# Side-chain swaps in a nanobody against a ChsH2 OB-fold protein

The target is a ChsH2 C-terminal OB-fold domain-containing protein from Actinomycetes.

Target sequence: MVGKVARDAATAEFFDGTARGELLLRRCHDGHLSSPYATACETCAAADLTATPAKGGGTVVSHAAAHRRDGTTLPLVIVELDEGPWWWSCVVGAEPHEVTTGARVRLHHERADGGSEAVPVFRLVAA

Starting nanobody, numbered sequentially along the chain: QVQLVESGGGLVQAGGSLRLSCAASGFTSDFYIMHWYRQAPGKEREWVAAIKTTSGRTHYADSVKGRFTISRDNAKNTVYLQMNSLKPEDTAVYYCNVREYLSPGRTEDYWGQGTQVTVSA

All structures and binding effects here are computed, not measured.

## Trial 1

Problem: What does Ala50→Leu do in the starting nanobody's CDR2?

Solution: The variant is predicted to bind worse. Leucine packs against target Thr43, which alanine only grazes, but binder His59 loses its own contact with that threonine. The larger side chain may simply displace a useful neighbour. The starting design remains the running best.

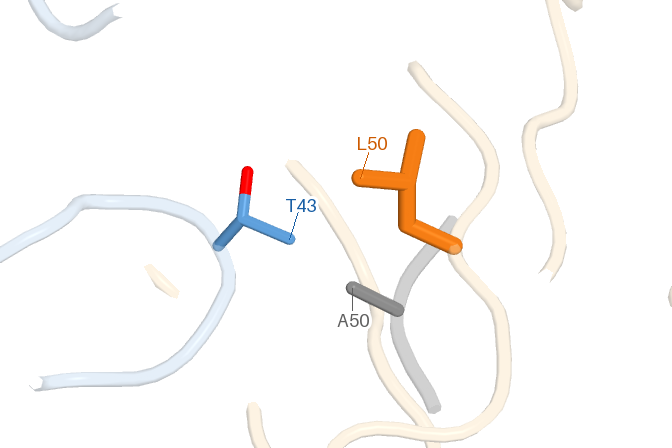
Ala50→Leu beside target Thr43, with the old side chain gray, the new one orange and target residues blue. The close-ups each come from a single predicted structure, whose polar contacts are dashed; a bond that most other predictions lack is treated as absent in the text.

## Trial 2

Problem: How does the binder fare with Tyr101→Phe and Pro104→Ile, both in CDR3?

Solution: It is predicted to bind better and becomes the running best. Phe101 gives up tyrosine's hydrogen bond to target Glu42 and its contact with Trp88, but still lies against Glu42 and Trp86. Where proline meets only target Trp88, Ile104 also reaches Tyr37 and Trp87. Binder Ile33 gains contact with Glu42. Nonpolar side chains plausibly suit this aromatic surface, though neither swap can be credited alone.

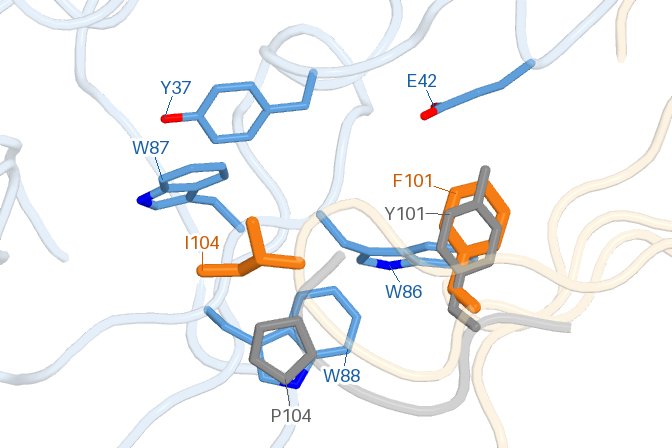
Tyr101→Phe and Pro104→Ile with target Tyr37, Glu42, Trp86, Trp87 and Trp88.

## Trial 3

Problem: What follows from Phe101→Leu in CDR3?

Solution: By the model, binding is less likely. Leucine touches target Trp86 and Trp88 but loses Glu42. A flat ring may span the space between Glu42 and Trp86 better than a branched chain. Phe101 stays.

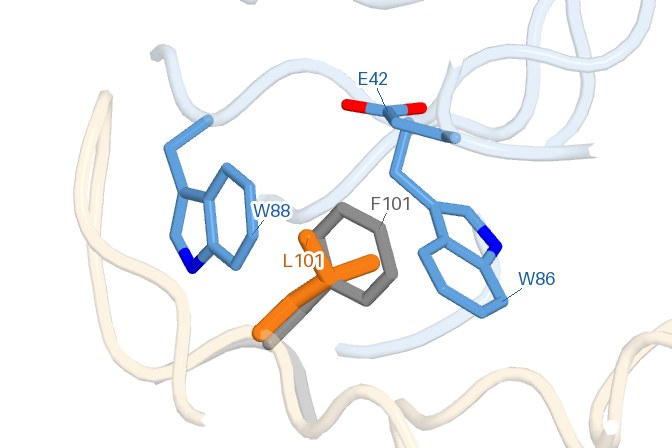
Phe101→Leu with target Glu42, Trp86 and Trp88.

## Trial 4

Problem: Arg57→Lys keeps a positive charge in CDR2. Does the swap matter?

Solution: Predicted binding is about the same. Arginine hydrogen-bonds to the backbone of target Asp82 and Glu83, whereas lysine finds no lasting partner. Those bonds apparently add little, perhaps because water can replace them. The running best keeps arginine.

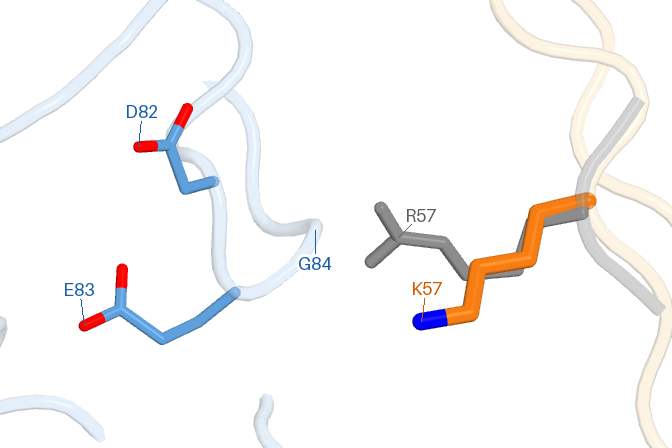
Arg57→Lys near target Asp82, Glu83 and Gly84.

## Trial 5

Problem: What happens with Thr53→Tyr in CDR2 and Ile104→Gly in CDR3?

Solution: This variant is predicted to bind worse and is set aside. Glycine has no side chain to reach target Tyr37, Trp87 and Trp88, and Tyr53 loses threonine's faint contact with Trp86. Binder Ser55 also loses its hydrogen bond to target Glu80. Either swap could be responsible.

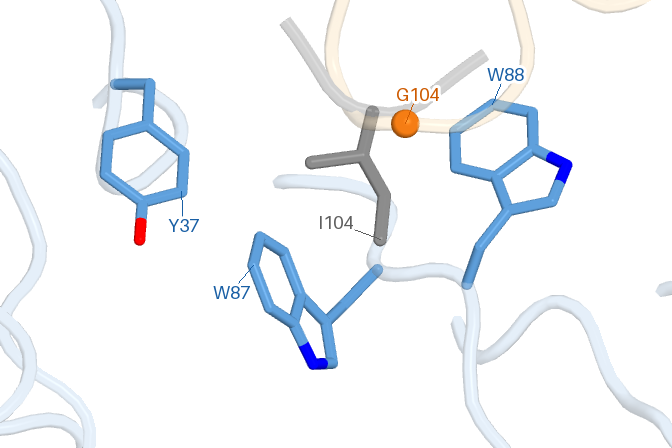
Ile104→Gly with target Tyr37, Trp87 and Trp88.

## Trial 6

Problem: What is the effect of Ile33→Leu, an exchange of isomers in CDR1?

Solution: The model makes this design less likely to bind. Isoleucine touches both target Glu42 and Trp86, while leucine keeps only Glu42. A new contact between binder Lys52 and target Glu80 does not compensate. Where the side chain branches seems to matter, and Ile33 stays.

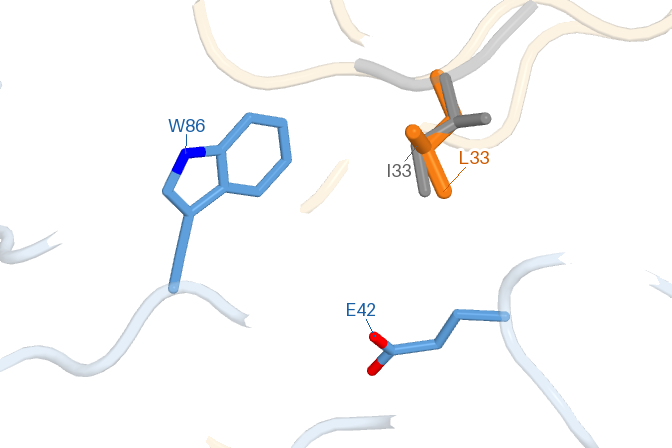
Ile33→Leu with target Glu42 and Trp86.

## Trial 7

Problem: How do Phe31→Trp in CDR1 and Ser103→Asn in CDR3 act together?

Solution: The design is predicted to bind far worse and is dropped. In the running best, Phe31 rests on target Val61, Ser62, Ile78 and Trp86, and Ser103 brushes Trp88. Both replacements are larger, but the variant has no reliable modelled placement, so contacts cannot identify the cause.

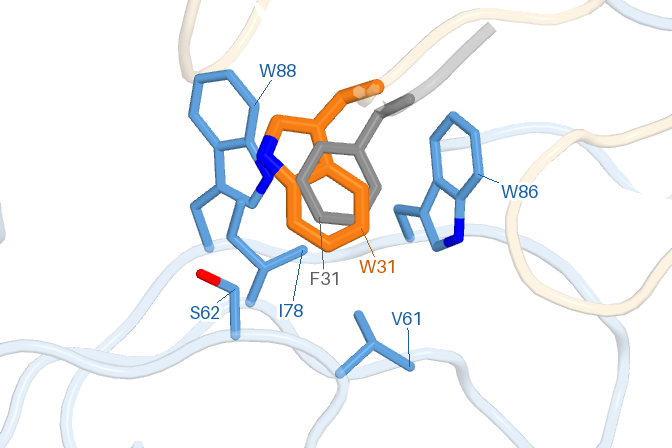
Phe31→Trp with target Val61, Ser62, Ile78, Trp86 and Trp88.

## Trial 8

Problem: What comes of Phe31→His in CDR1 with Arg99→Ile in CDR3?

Solution: Binding becomes far less likely, by the model, and the running best stands. Histidine brings a polar ring to phenylalanine's largely nonpolar site, while isoleucine cannot make arginine's hydrogen bonds to the backbone of target Cys41 and Glu42. The variant cannot be docked with confidence, leaving each swap's share unclear.

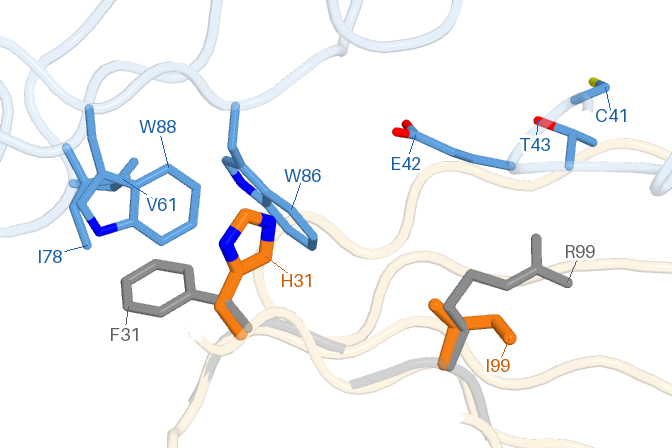
Phe31→His and Arg99→Ile laid onto the earlier design's pose, with target Cys41, Glu42, Thr43, Val61, Ile78, Trp86 and Trp88.

## Trial 9

Problem: How does Phe101→Gln change matters in CDR3?

Solution: With glutamine, the nanobody is predicted to bind worse. It keeps target Trp86 but, like leucine, loses Glu42, even though its amide could donate a hydrogen bond. This again suggests that a ring fits best, and Phe101 is retained.

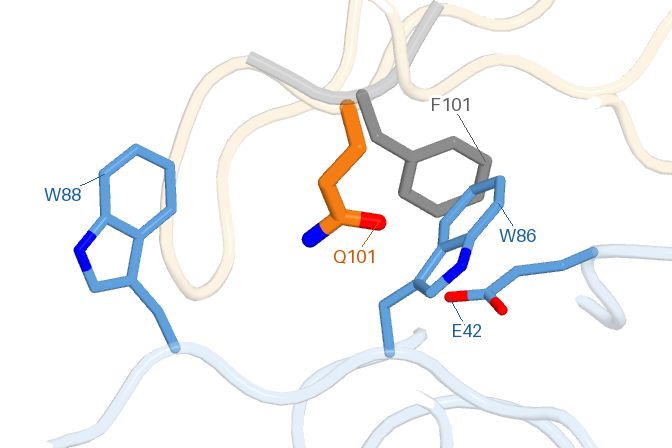
Phe101→Gln with target Glu42, Trp86 and Trp88.

## Trial 10

Problem: What does Thr53→Tyr in CDR2 do by itself?

Solution: Alone, it too gives a design predicted to bind worse, and is discarded. Threonine only skims target Trp86 and tyrosine makes no stable contact, so the contacts explain little. The result does mean that trial 5 cannot be blamed on Gly104 alone.

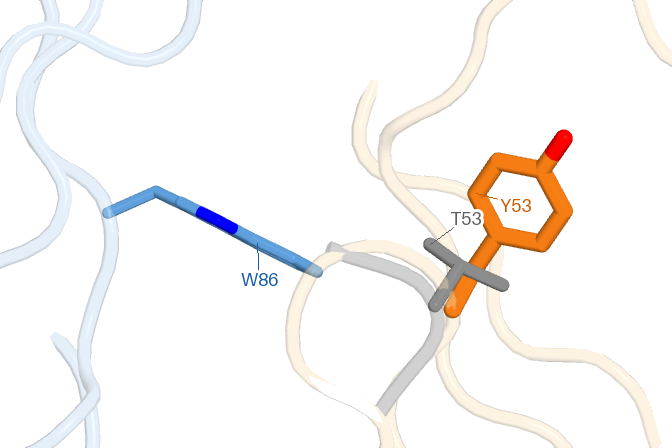
Thr53→Tyr near target Trp86.

## Trial 11

Problem: What is the result of putting a charge in CDR3 with Ile104→Arg?

Solution: The design is about as likely to bind as before, by the model. Arginine holds none of isoleucine's contacts with target Tyr37, Trp87 and Trp88, so that packing appears dispensable, however well matched it looks. The running best keeps Ile104.

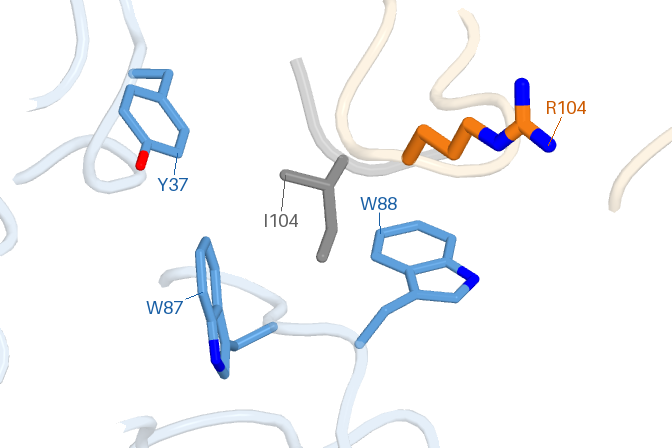
Ile104→Arg with target Tyr37, Trp87 and Trp88.

## Trial 12

Problem: How does Phe31→Trp in CDR1 fare alongside Thr54→Ile in CDR2?

Solution: The combination is predicted to bind worse and is not kept. Trp31 retains phenylalanine's contacts and adds target Trp88, so it can be accommodated. Ile54 touches target Val61 but forfeits threonine's hydrogen bonds to Glu80 and Trp86, and its packing against Trp86. Binder Arg57 trades its bond to target Glu83 for a salt bridge with Glu80 and contact with Gly84. Losing the threonine hydroxyl is a plausible cause, though not an isolated one.

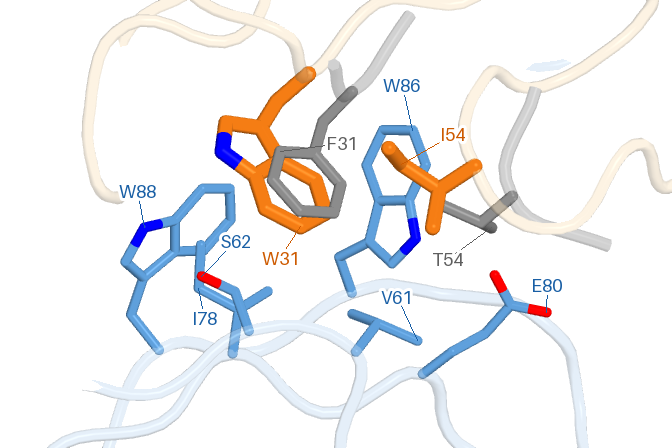
Phe31→Trp and Thr54→Ile with target Val61, Ser62, Ile78, Glu80, Trp86 and Trp88.

## Trial 13

Problem: What do the adjacent CDR1 swaps Phe31→Leu and Tyr32→Leu achieve?

Solution: Together they make binding more likely, by the model, and both enter the running best. Leu31 lets go of target Val61 and Ser62, keeps Ile78 and Trp86, and adds Trp88. Residue 32 only grazes Trp86, before and after. Leucine at 31 may nestle better against the tryptophans, but Leu32 could also help by shaping the loop.

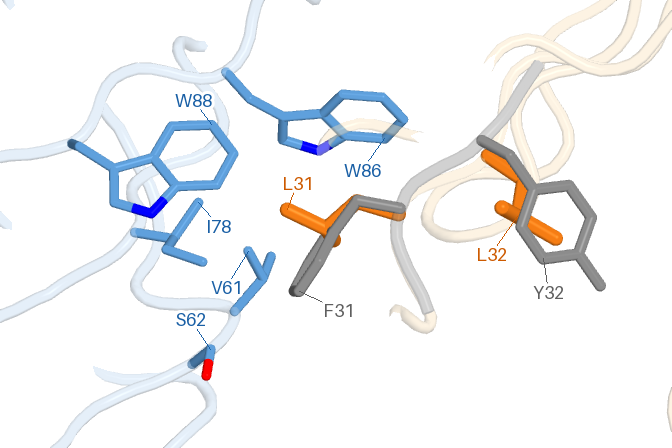
Phe31→Leu and Tyr32→Leu with target Val61, Ser62, Ile78, Trp86 and Trp88.

## Trial 14

Problem: What if Leu32→Tyr restores the original CDR1 residue while Ile33→Phe changes the next?

Solution: The variant is predicted to bind far worse, so neither swap is kept. The nanobody shifts on the target. Tyr32 still skims target Trp86, but Phe33 loses Trp86 and scarcely reaches Glu42. Binder Leu31 loses target Trp88, framework Trp47 loses target His32, and binder Thr54 loses its hydrogen bond to Trp86. Since earlier designs accommodate Tyr32, crowding by Phe33 is the likelier explanation.

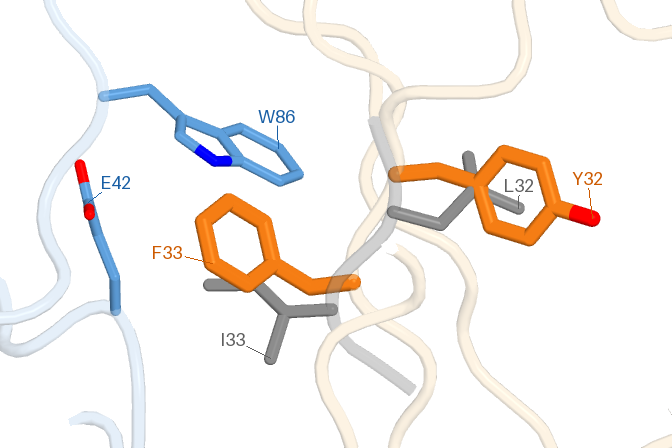
Leu32→Tyr and Ile33→Phe with target Glu42 and Trp86.

## Trial 15

Problem: What does removing a CDR3 hydroxyl with Ser103→Ala do?

Solution: The model rates binding as less likely. Both side chains only brush target Trp88, and the changes lie elsewhere. Binder Leu31 exchanges target Trp88 for Val61, binder Ile33 loses Glu42, and binder Ser55 loses its bond to Glu80. Serine may act indirectly by steadying the loop, and it stays.

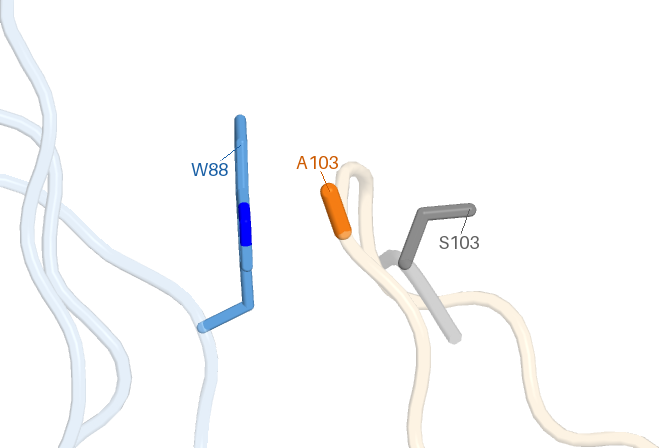
Ser103→Ala beside target Trp88.

## Trial 16

Problem: What happens when Leu31→Glu in CDR1 accompanies Ser103→Asn in CDR3?

Solution: The nanobody is predicted to bind far worse, and the running best holds. No trustworthy placement emerges. Glutamate would put a charge where leucine meets target Ile78, Trp86 and Trp88, which is probably costly. Yet Asn103, replacing the serine beside Trp88, also features in trial 7, so either swap may be at fault.

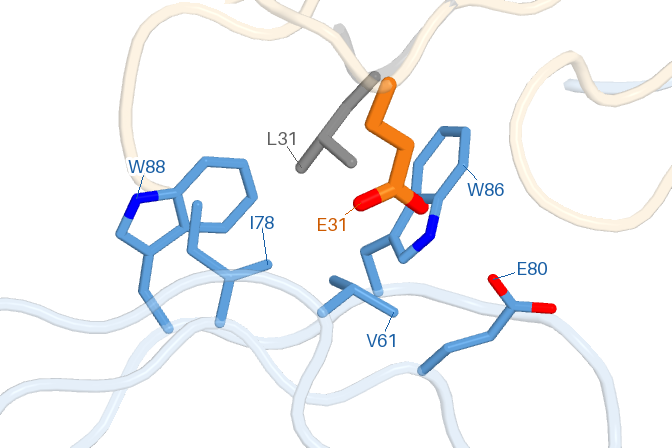
Leu31→Glu laid onto the earlier design's pose, with target Val61, Ile78, Glu80, Trp86 and Trp88.

## Trial 17

Problem: How does Arg99→Ile in CDR3 fare on its own?

Solution: The design is predicted to bind better and becomes the running best. In this background, arginine makes only glancing contact with target Ala40, Cys41 and Glu42. Isoleucine packs against Glu42, and binder His35 gains packing with target Thr43. A compact nonpolar group probably fits against glutamate's carbon stem better than a long, loosely held one. This casts suspicion on His31 in trial 8, although the backgrounds differ.

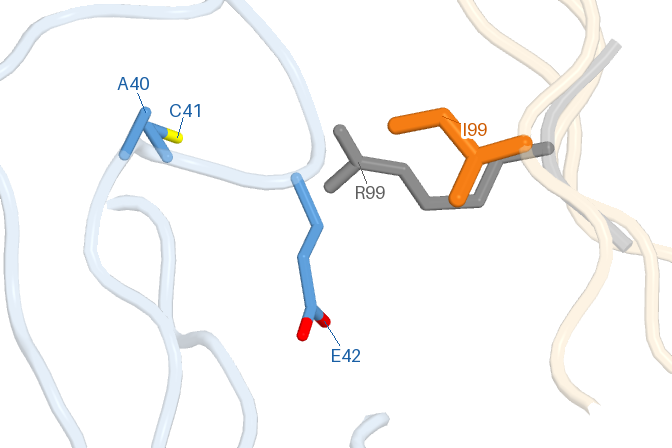
Arg99→Ile with target Ala40, Cys41 and Glu42.

## What this target wants

The overall best design carries Phe31→Leu, Tyr32→Leu, Arg99→Ile, Tyr101→Phe and Pro104→Ile. It is predicted to bind far better than the start, with a confidently modelled interface.

Final sequence: QVQLVESGGGLVQAGGSLRLSCAASGFTSDLLIMHWYRQAPGKEREWVAAIKTTSGRTHYADSVKGRFTISRDNAKNTVYLQMNSLKPEDTAVYYCNVIEFLSIGRTEDYWGQGTQVTVSA

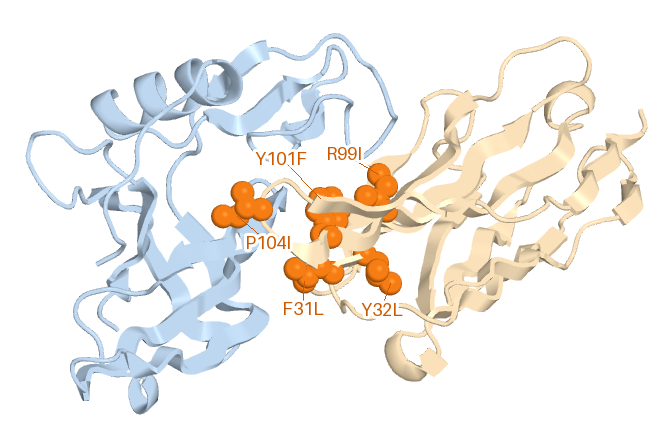
The whole final complex, with the target pale blue, the binder pale orange and side chains that differ from the start as orange spheres.

The predictions favor closely fitted nonpolar side chains around target Trp86 and Glu42. Binder Ile33 and the ring of Phe101 each span both residues, and Ile99 adds packing on Glu42. Leu31, favored together with Leu32, covers target Ile78, Trp86 and Trp88.

Polar contacts flank this core. Binder Thr54 and Ser55 offer hydroxyls to target Glu80, Lys52 bonds to the backbone of Gly84, and His35 bonds to that of Glu42 and Thr43. Binder Trp47 and His59 lie against target His32 and Thr43. Of these binder residues, only Thr54 is varied, and only in a pair. Position 57 tolerates lysine and position 104 arginine, despite the lost contacts.

The predictions disfavor leucine at binder positions 33 and 50, tyrosine at 53, leucine or glutamine at 101, and alanine at 103. On the weaker evidence of paired swaps, they also argue against histidine, glutamate or tryptophan at 31, phenylalanine at 33, isoleucine at 54 and asparagine at 103.